Side-chain recognition between a minibinder and a bacterial nucleotidase

The target was a 3'(2'),5'-bisphosphate nucleotidase from Gammaproteobacteria, and the binder was a helical protein of 81 residues. Nothing was measured in a laboratory: all structures and outcomes were computed.

Target sequence: MVGVRKQIQVRDARPPLVVISRSHADAELKEYLQQLGEHQTTSIGSSLKFCLVAEGQAQLYPRFGPTNIWDTAAGHAVAAAAGAHVHDWQGKPLDYTPRESFLNPGFRVSIY

Starting binder sequence: MSELEKIFKDVEEDVEEFKKEVKKDPKSPEALRLLVKIFEKLAKKLKEKGFSALELLKQMEEFLAKRPEAYNFMSKVLGKR

Predicted structure:
């Protein structure tokens, strides 16, 4: 029987659950959440935020500060394999081949 | 050969290409692109075997730990320190 264990995949939910960093609450995050409409939030540290989206428990993970590629590349790959999209705040897919720096800009992991 | 070893073998050609690129340029943006491609392939293949998100992360970390060129690139070039 194929699929004895269910594969990770994103899940739509309304209202969406937004996972945010436990250690930061900044003005950009507050503004994003105010403009988002109805939502719920949960906070957690580390790469687990990518995992919550990948396992269908959360639908959005916004991050506004720069991140080190070392810290995000594996979580990004896991979330993408589950069907999530990882975009910068200009709406482009997050690209790990920057010309000037190996720091990521802010990004949004989303099921949308 | 175990299922994990088969999955890892499927990406070894990409690892060899990564090694060649790092030899040409230790800070190569192309080497980073290749490493990200390896992560993407591993995540898809491990997902197909029913691994949880945390198990995927663990297996990808163990993959790097066994490959000095990739580990050194991640730690020395991408600035883990």
């Amino acid at each position: 029987m194929v699929g004895v264990r269910k594969q990770i995949q994103v899940r739509d939910a309304r209202p969406p659950l937004v996972v945010i960093s436990r250690s930061h609450a900044d003005a950009e995050l507050k503004e994003y959440l105010q403009q988002l409409g109805e939502h719920q939030t949960t906070s957690i540290g580390s790469s687990l935020k990518f995992c919550l989206v990948a396992e269908g428990q959360a639908q959005l993970y916004p991050r506004f500060g720069p991140t080190n590629i070392w810290d995000t590349a594996a979580g990004h790959a896991v979330a993408a394999a589950a069907g999530a999209h990882v975009h910068d705040w200009q709406g482009k897919p997050l690209d790990y081949t920057p010309r000037e720096s190996f720091l990521n800009p802010g990004f949004r992991v989303s099921i949308y | 050969m175990s299922e994990l070893e088969k999955i890892f073998k499927d990406v070894e050609e990409d690892v060899e290409e990564f090694k060649k690129e790092v030899k040409k340029d230790p800070k190569s943006p192309e080497a980073l692109r290749l490493l990200v491609k390896i992560f993407e392939k591993l995540a898809k293949k491990l997902k197909e075997k029913g691994f949880s998100a945390l198990e995927l992360l663990k297996q990808m970390e163990e993959f790097l730990a066994k490959r000095p060129e990739a580990y050194n690139f991640m730690s020395k070039v991408l600035g883990k320190r």

The binder's second and third helices lay against the target helix running from I69 to A82, and the third also reached target L48, C51 and E55. Its fourth helix met target W70 and F102. The interface was mostly nonpolar, with a salt bridge from binder E55 to target R5. Each variant was made from the running best, initially this design, and compared with it. Swaps always refer to binder residues.

1. L32V, A43L and L57Y replaced residues resting, respectively, on target I69, Y96 and F102, on target A77, and on target C51, A74 and V78. The variant was predicted to bind far less tightly. No reliable pose emerged, but larger side chains at 43 and 57 may have crowded the target helix.

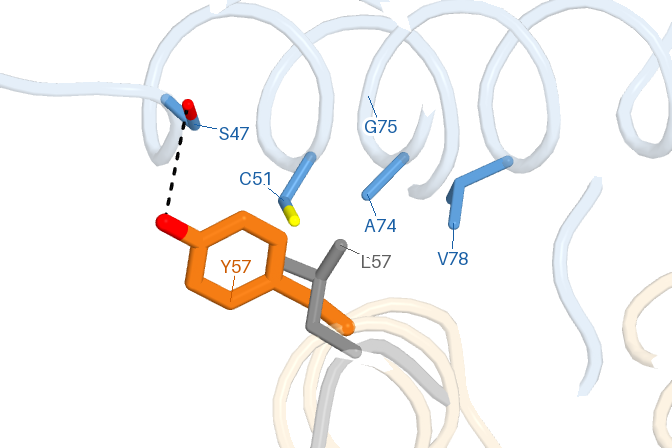
L57Y near target C51, A74 and V78, with the old side chain gray, the new one orange and target residues blue. Here and below, any dashes link polar atoms that lie close in one sampled model; only those that persist from model to model count as bonds in the text.

2. A53V, L54F and L56V altered the start of the third helix. A53 had touched target C51 and hydrogen-bonded through its backbone to target E55, while the leucines met target L48 and V78. The change hurt predicted binding severely. The binder could not be placed with confidence; extra bulk at 53 was one possible cause.

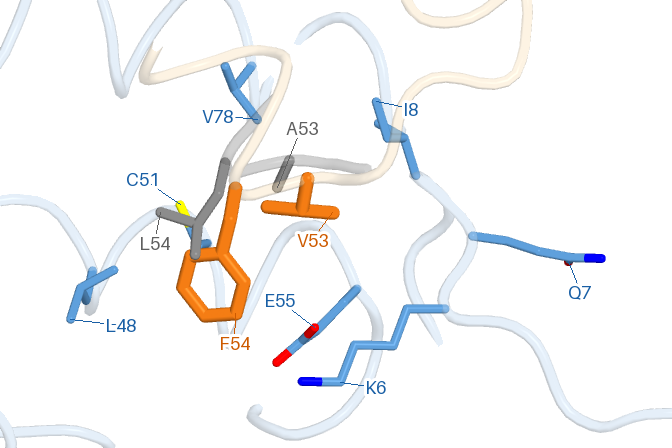
A53V and L54F near target L48, C51 and E55.

3. E40D shortened a residue that grazed target A77, while A53E and L57I altered the two residues against target C51. According to the model, binding likely diminished greatly. No trustworthy pose resulted. Glutamate at 53 might have been both too large and repelled by target E55.

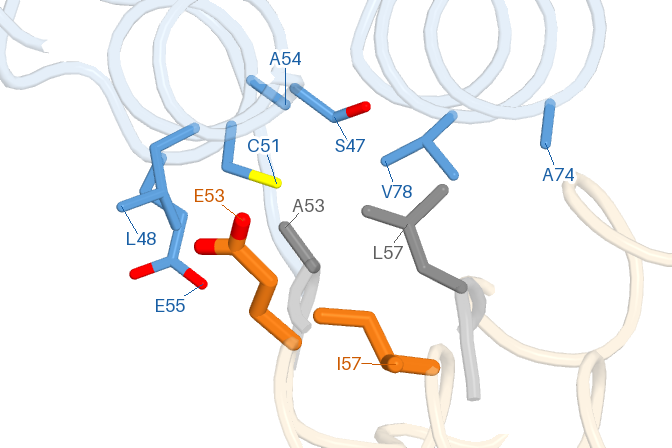
L57I and A53E near target C51, E55 and V78, with the variant laid onto the earlier pose.

4. E40M, L54V and M74A changed residues that had brushed target A77, touched target L48 and leaned on target W70, respectively. The computed verdict was a gain, and all three were carried forward. M40 now lay on target H76 and A77, V54 met target C51, and A74 still reached target W70. Methionine plausibly suited the alanine-rich surface better than a charged glutamate, although no swap was tested alone.

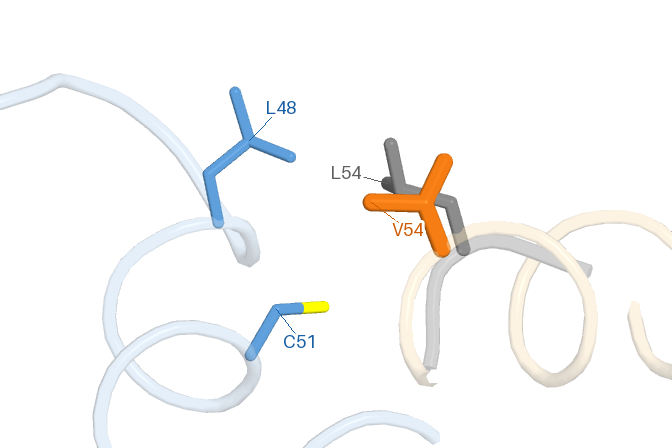
L54V beside target L48 and C51.

5. L56I altered a contact with target V78, while L64I and A74M altered contacts with target W70. The variant was expected to bind about as well as the running best, which was retained. I56 and M74 kept their partners, but I64 and L78 loosened from target W70. Position 74 seemed to accept either alanine or methionine.

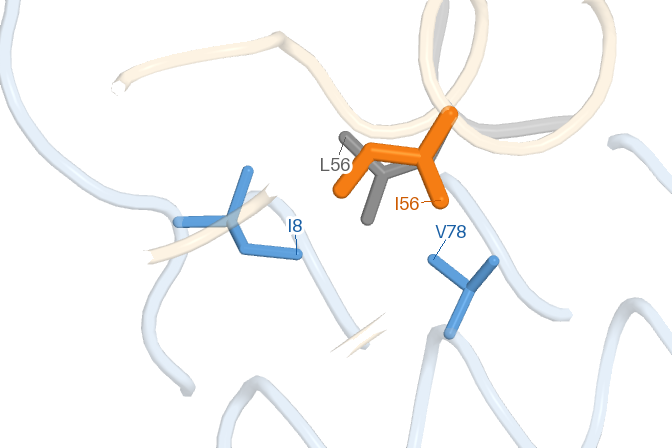
L56I near target I8 and V78.

6. K49Q changed a residue with no steady partner, and A74Y and V77L enlarged residues on target W70 and F102. The change hurt binding in the prediction. Y74 and L77 both lay on target W70, but L32 lost target Y96 and L78 lost target F102. The added bulk may have displaced its neighbours.

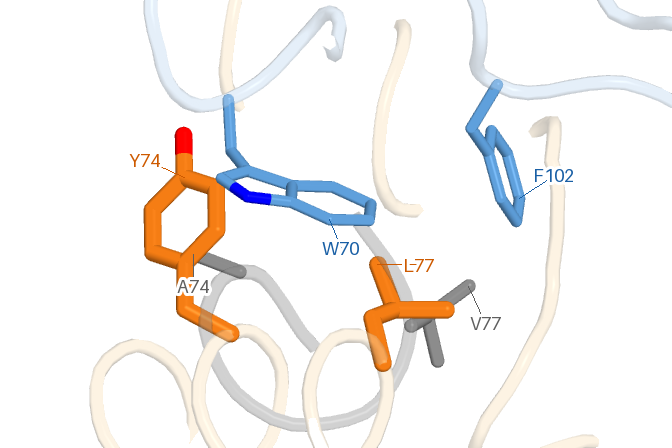
V77L and A74Y beside target W70 and F102.

7. L32P, L56Q and L64V replaced three leucines: the first on target I69, Y96 and F102, the second on target V78, the third on target W70. By the model's account, binding was likely enhanced, and this became the running best. Only target Y96 dropped out of those contacts, while K47 exchanged its hydrogen bond to the backbone of target A81 for one to target Q7. Proline is often tolerated in a helix's first turn, and smaller side chains at 32 and 64 may have let the binder settle, but the credit could not be divided.

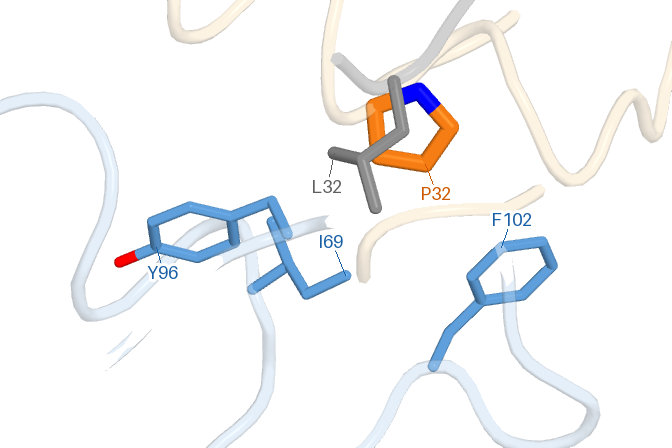
L32P beside target I69, Y96 and F102.

8. P32R, F39Y and M40I changed residues on target I69 and F102, on target W70, A73 and A74, and on target H76 and A77, respectively. The predicted result was a loss. R32 hydrogen-bonded to the backbone of target R99, but the three positions gave up target F102, W70 and H76. The new bond apparently did not repay the lost packing.

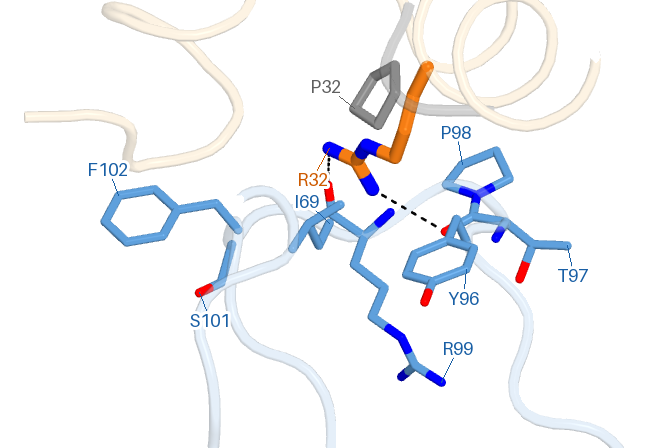
P32R near target I69, Y96, R99 and F102.

9. F39K, V64F and L78F altered three residues around target W70, with which L78 also shared a backbone hydrogen bond. The variant was predicted to bind much more weakly. K39 bonded to that tryptophan's backbone but lost its packing, F64 had no steady partner, and the backbone bond at 78 disappeared. A charge was probably a poor substitute for a ring on this nonpolar patch.

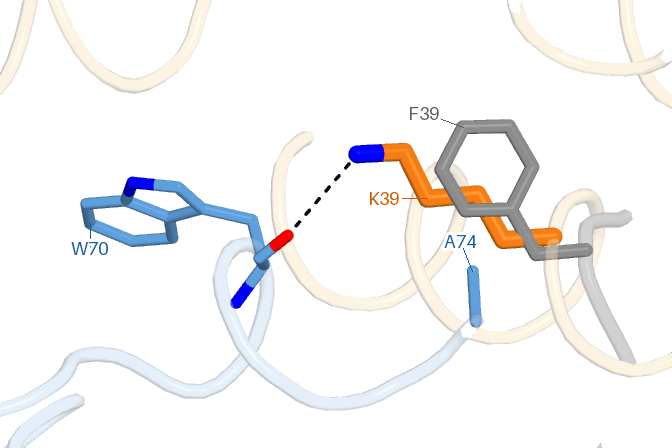
F39K near target W70 and A74, with the old binder laid onto the new pose.

10. E30K and K80M changed residues on target P98 and W70, and K47N shortened the lysine spanning target Q7, I8, A81 and A82. The change was roughly neutral for modelled binding and was not kept. K30 and M80 held the same partners, and N47 hydrogen-bonded to the backbones of target I8 and A81. These contacts seemed not to require a particular charge.

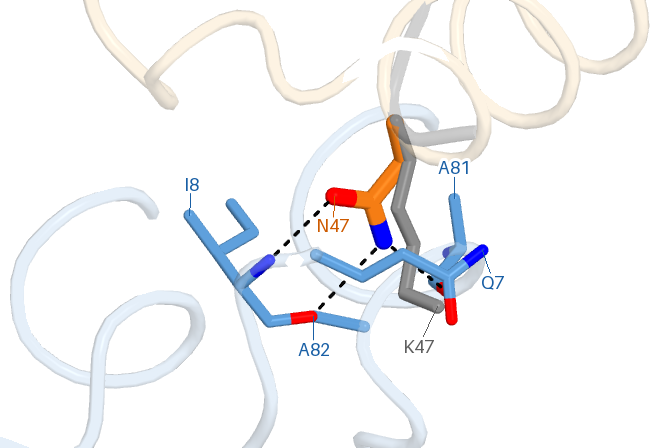
K47N among target Q7, I8, A81 and A82.

11. F39Y and M40K added polarity against the target helix from W70 to A77, and E55A removed the partner of target R5. The model suggested that binding likely diminished. The salt bridge vanished, and Y39 and K40 lost target W70 and H76. Those packing losses echoed variant 8, so the salt bridge's own worth remained uncertain.

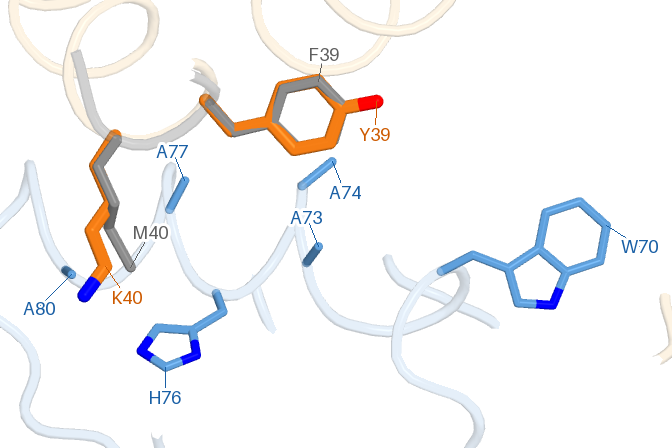
F39Y and M40K near target W70, A73, H76 and A77.

12. M1L changed the free terminus, K47N the residue bonded to target Q7, and Q56A the one on target V78. The computed verdict was a loss. N47 kept that bond, but A56 hardly reached the valine. Since K47N had been tolerated in variant 10, shortening residue 56 was the likelier cause.

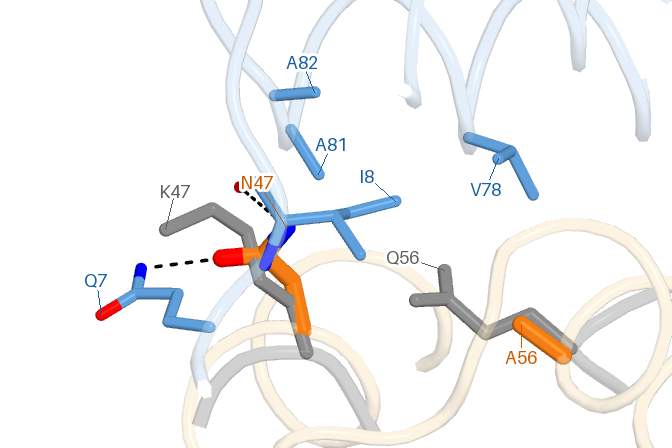
K47N and Q56A near target Q7, I8, V78 and A81.

13. R33F replaced a residue skimming target Y96 and T97, M40T one on target H76 and A77, and A53V one on target C51 and E55. The variant was expected to bind far less tightly. It gave no dependable pose, so contacts offered no explanation, though it shared A53V with variant 2.

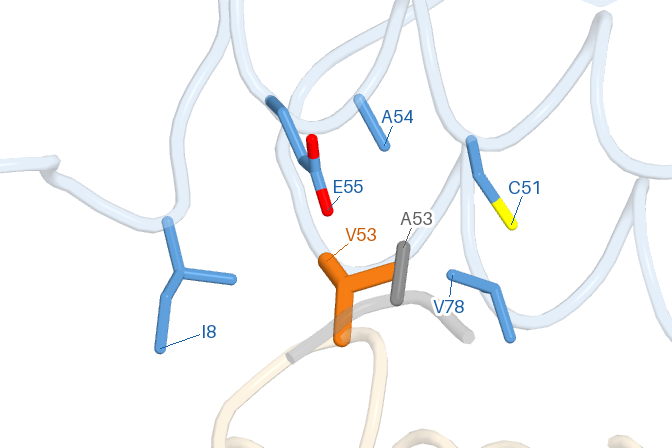
A53V near target C51, E55 and V78.

14. K44Q and F51M changed residues with only glancing contacts, to target A81 and to target R5 and I8, while V64M lengthened one on target W70. The change hurt predicted binding. The glancing contacts persisted, but M64 lost its hold on the tryptophan, suggesting that a compact side chain fitted better there.

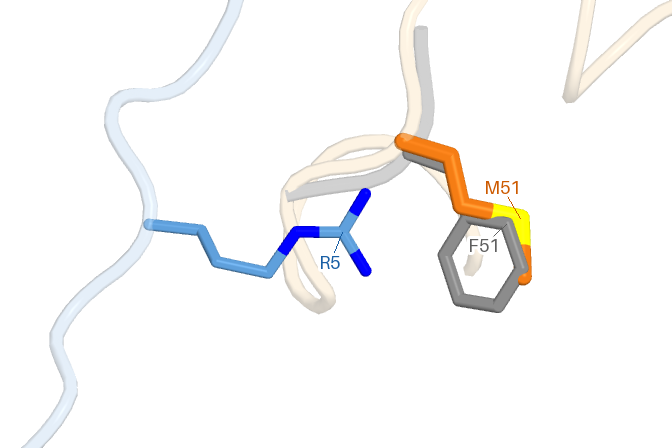
F51M beside target R5.

15. K44I and G79T replaced residues grazing target A81 and target N68 and W70, and A53V again enlarged the alanine on target C51 and E55. In the model, binding likely fell sharply. V53 reached target I8 and V78 but lost its backbone hydrogen bond, while F39 left target W70 and M40 left target H76. The valine may have wedged the binder out of position.

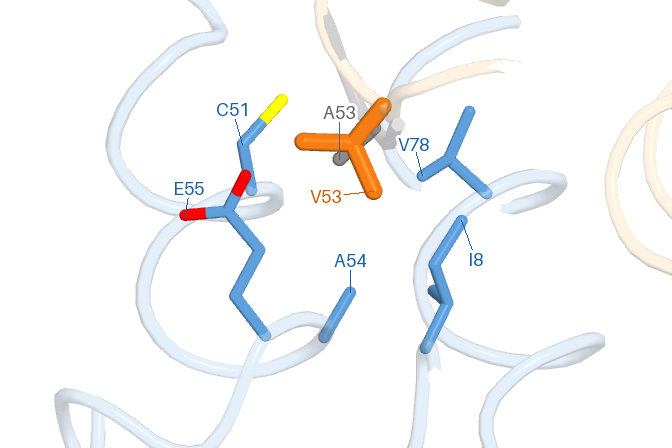
A53V among target I8, C51, E55 and V78.

16. M60L altered a contact with target A74, L78M contacts with target I69 and W70, and K80R another with target W70. The prediction was a loss. L60 kept its partner and R80 formed a salt bridge with target D71, but M78 lost target I69 and the backbone bond, and F39 and R80 left the tryptophan. The new charge pair apparently could not compensate.

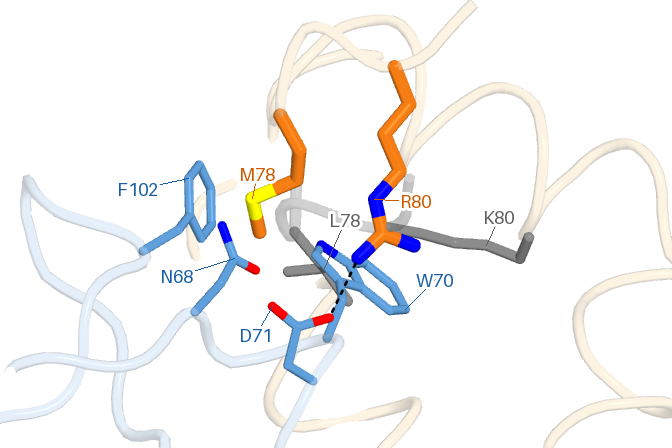
L78M and K80R near target N68, W70 and D71, with the old binder laid onto the new pose.

17. F39Y, A43M and L57I changed central residues that together covered target S47, C51, W70, A73, A74, A77 and V78. The variant was predicted to bind far more weakly. No convincing pose was found. Each position had figured in earlier losses, suggesting a closely fitted core.

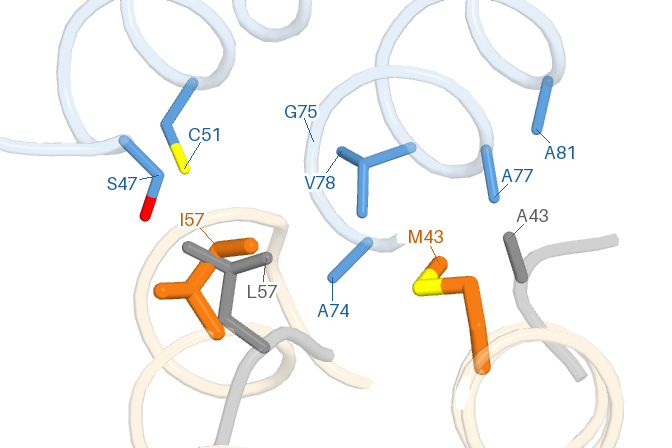
L57I and A43M near target C51, A74, A77 and V78.

18. E30Q, A53Q and V64L replaced residues on target P98, on target C51 and E55, and on target W70, respectively. The change hurt modelled binding badly. Q53 touched more of the target and bonded to the backbone of target I8, yet its bond to target E55 was gone, K47 left target Q7, and F39 and L64 left target W70. Again, bulk at 53 seemed to unseat other contacts.

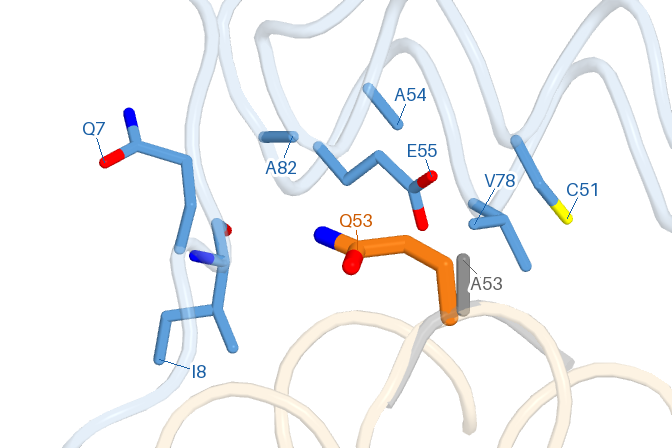
A53Q among target I8, C51, A54, E55 and V78.

The best design overall was variant 7, carrying L32P, E40M, L54V, L56Q, L64V and M74A. It was predicted to bind far better than the starting design, with a confidently modelled interface.

Final binder sequence: MSELEKIFKDVEEDVEEFKKEVKKDPKSPEAPRLLVKIFMKLAKKLKEKGFSAVEQLKQMEEFVAKRPEAYNFASKVLGKR

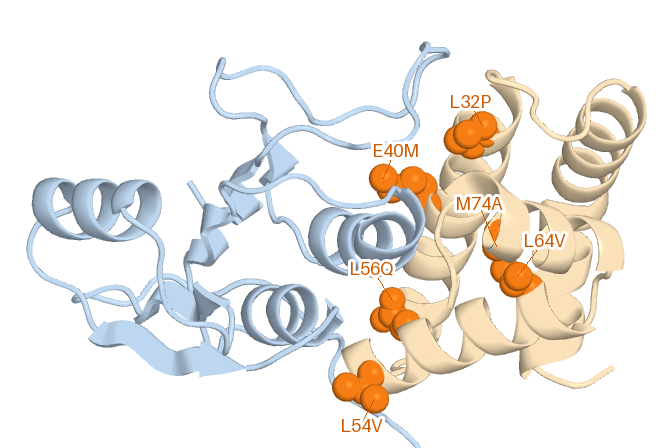
The whole final complex, with the target pale blue, the binder pale orange and the changed side chains as orange spheres.

The predictions favored a close, nonpolar fit along the target helix from W70 to V78, though grouped swaps left individual contributions uncertain. On the binder, that meant phenylalanine at 39, a long unbranched methionine at 40, alanine at 43 and leucine at 57. Alanine was also favored at 53, where its backbone could bond to target E55. Around target I69, W70 and F102, the preferred set was a compact P32 and V64, with V77 and the backbone-bonded L78. Position 56 appeared to need enough length to reach target V78. At the rim, K47 and E55 supplied polar partners for target Q7 and R5, and positions 30, 47 and 80 tolerated some change.

The predictions disfavored enlarging 43 or 53, replacing L57 even with its isomer, adding polarity at 39, and placing bulky residues at 64. New hydrogen bonds and salt bridges did not rescue variants that gave up packing on target W70.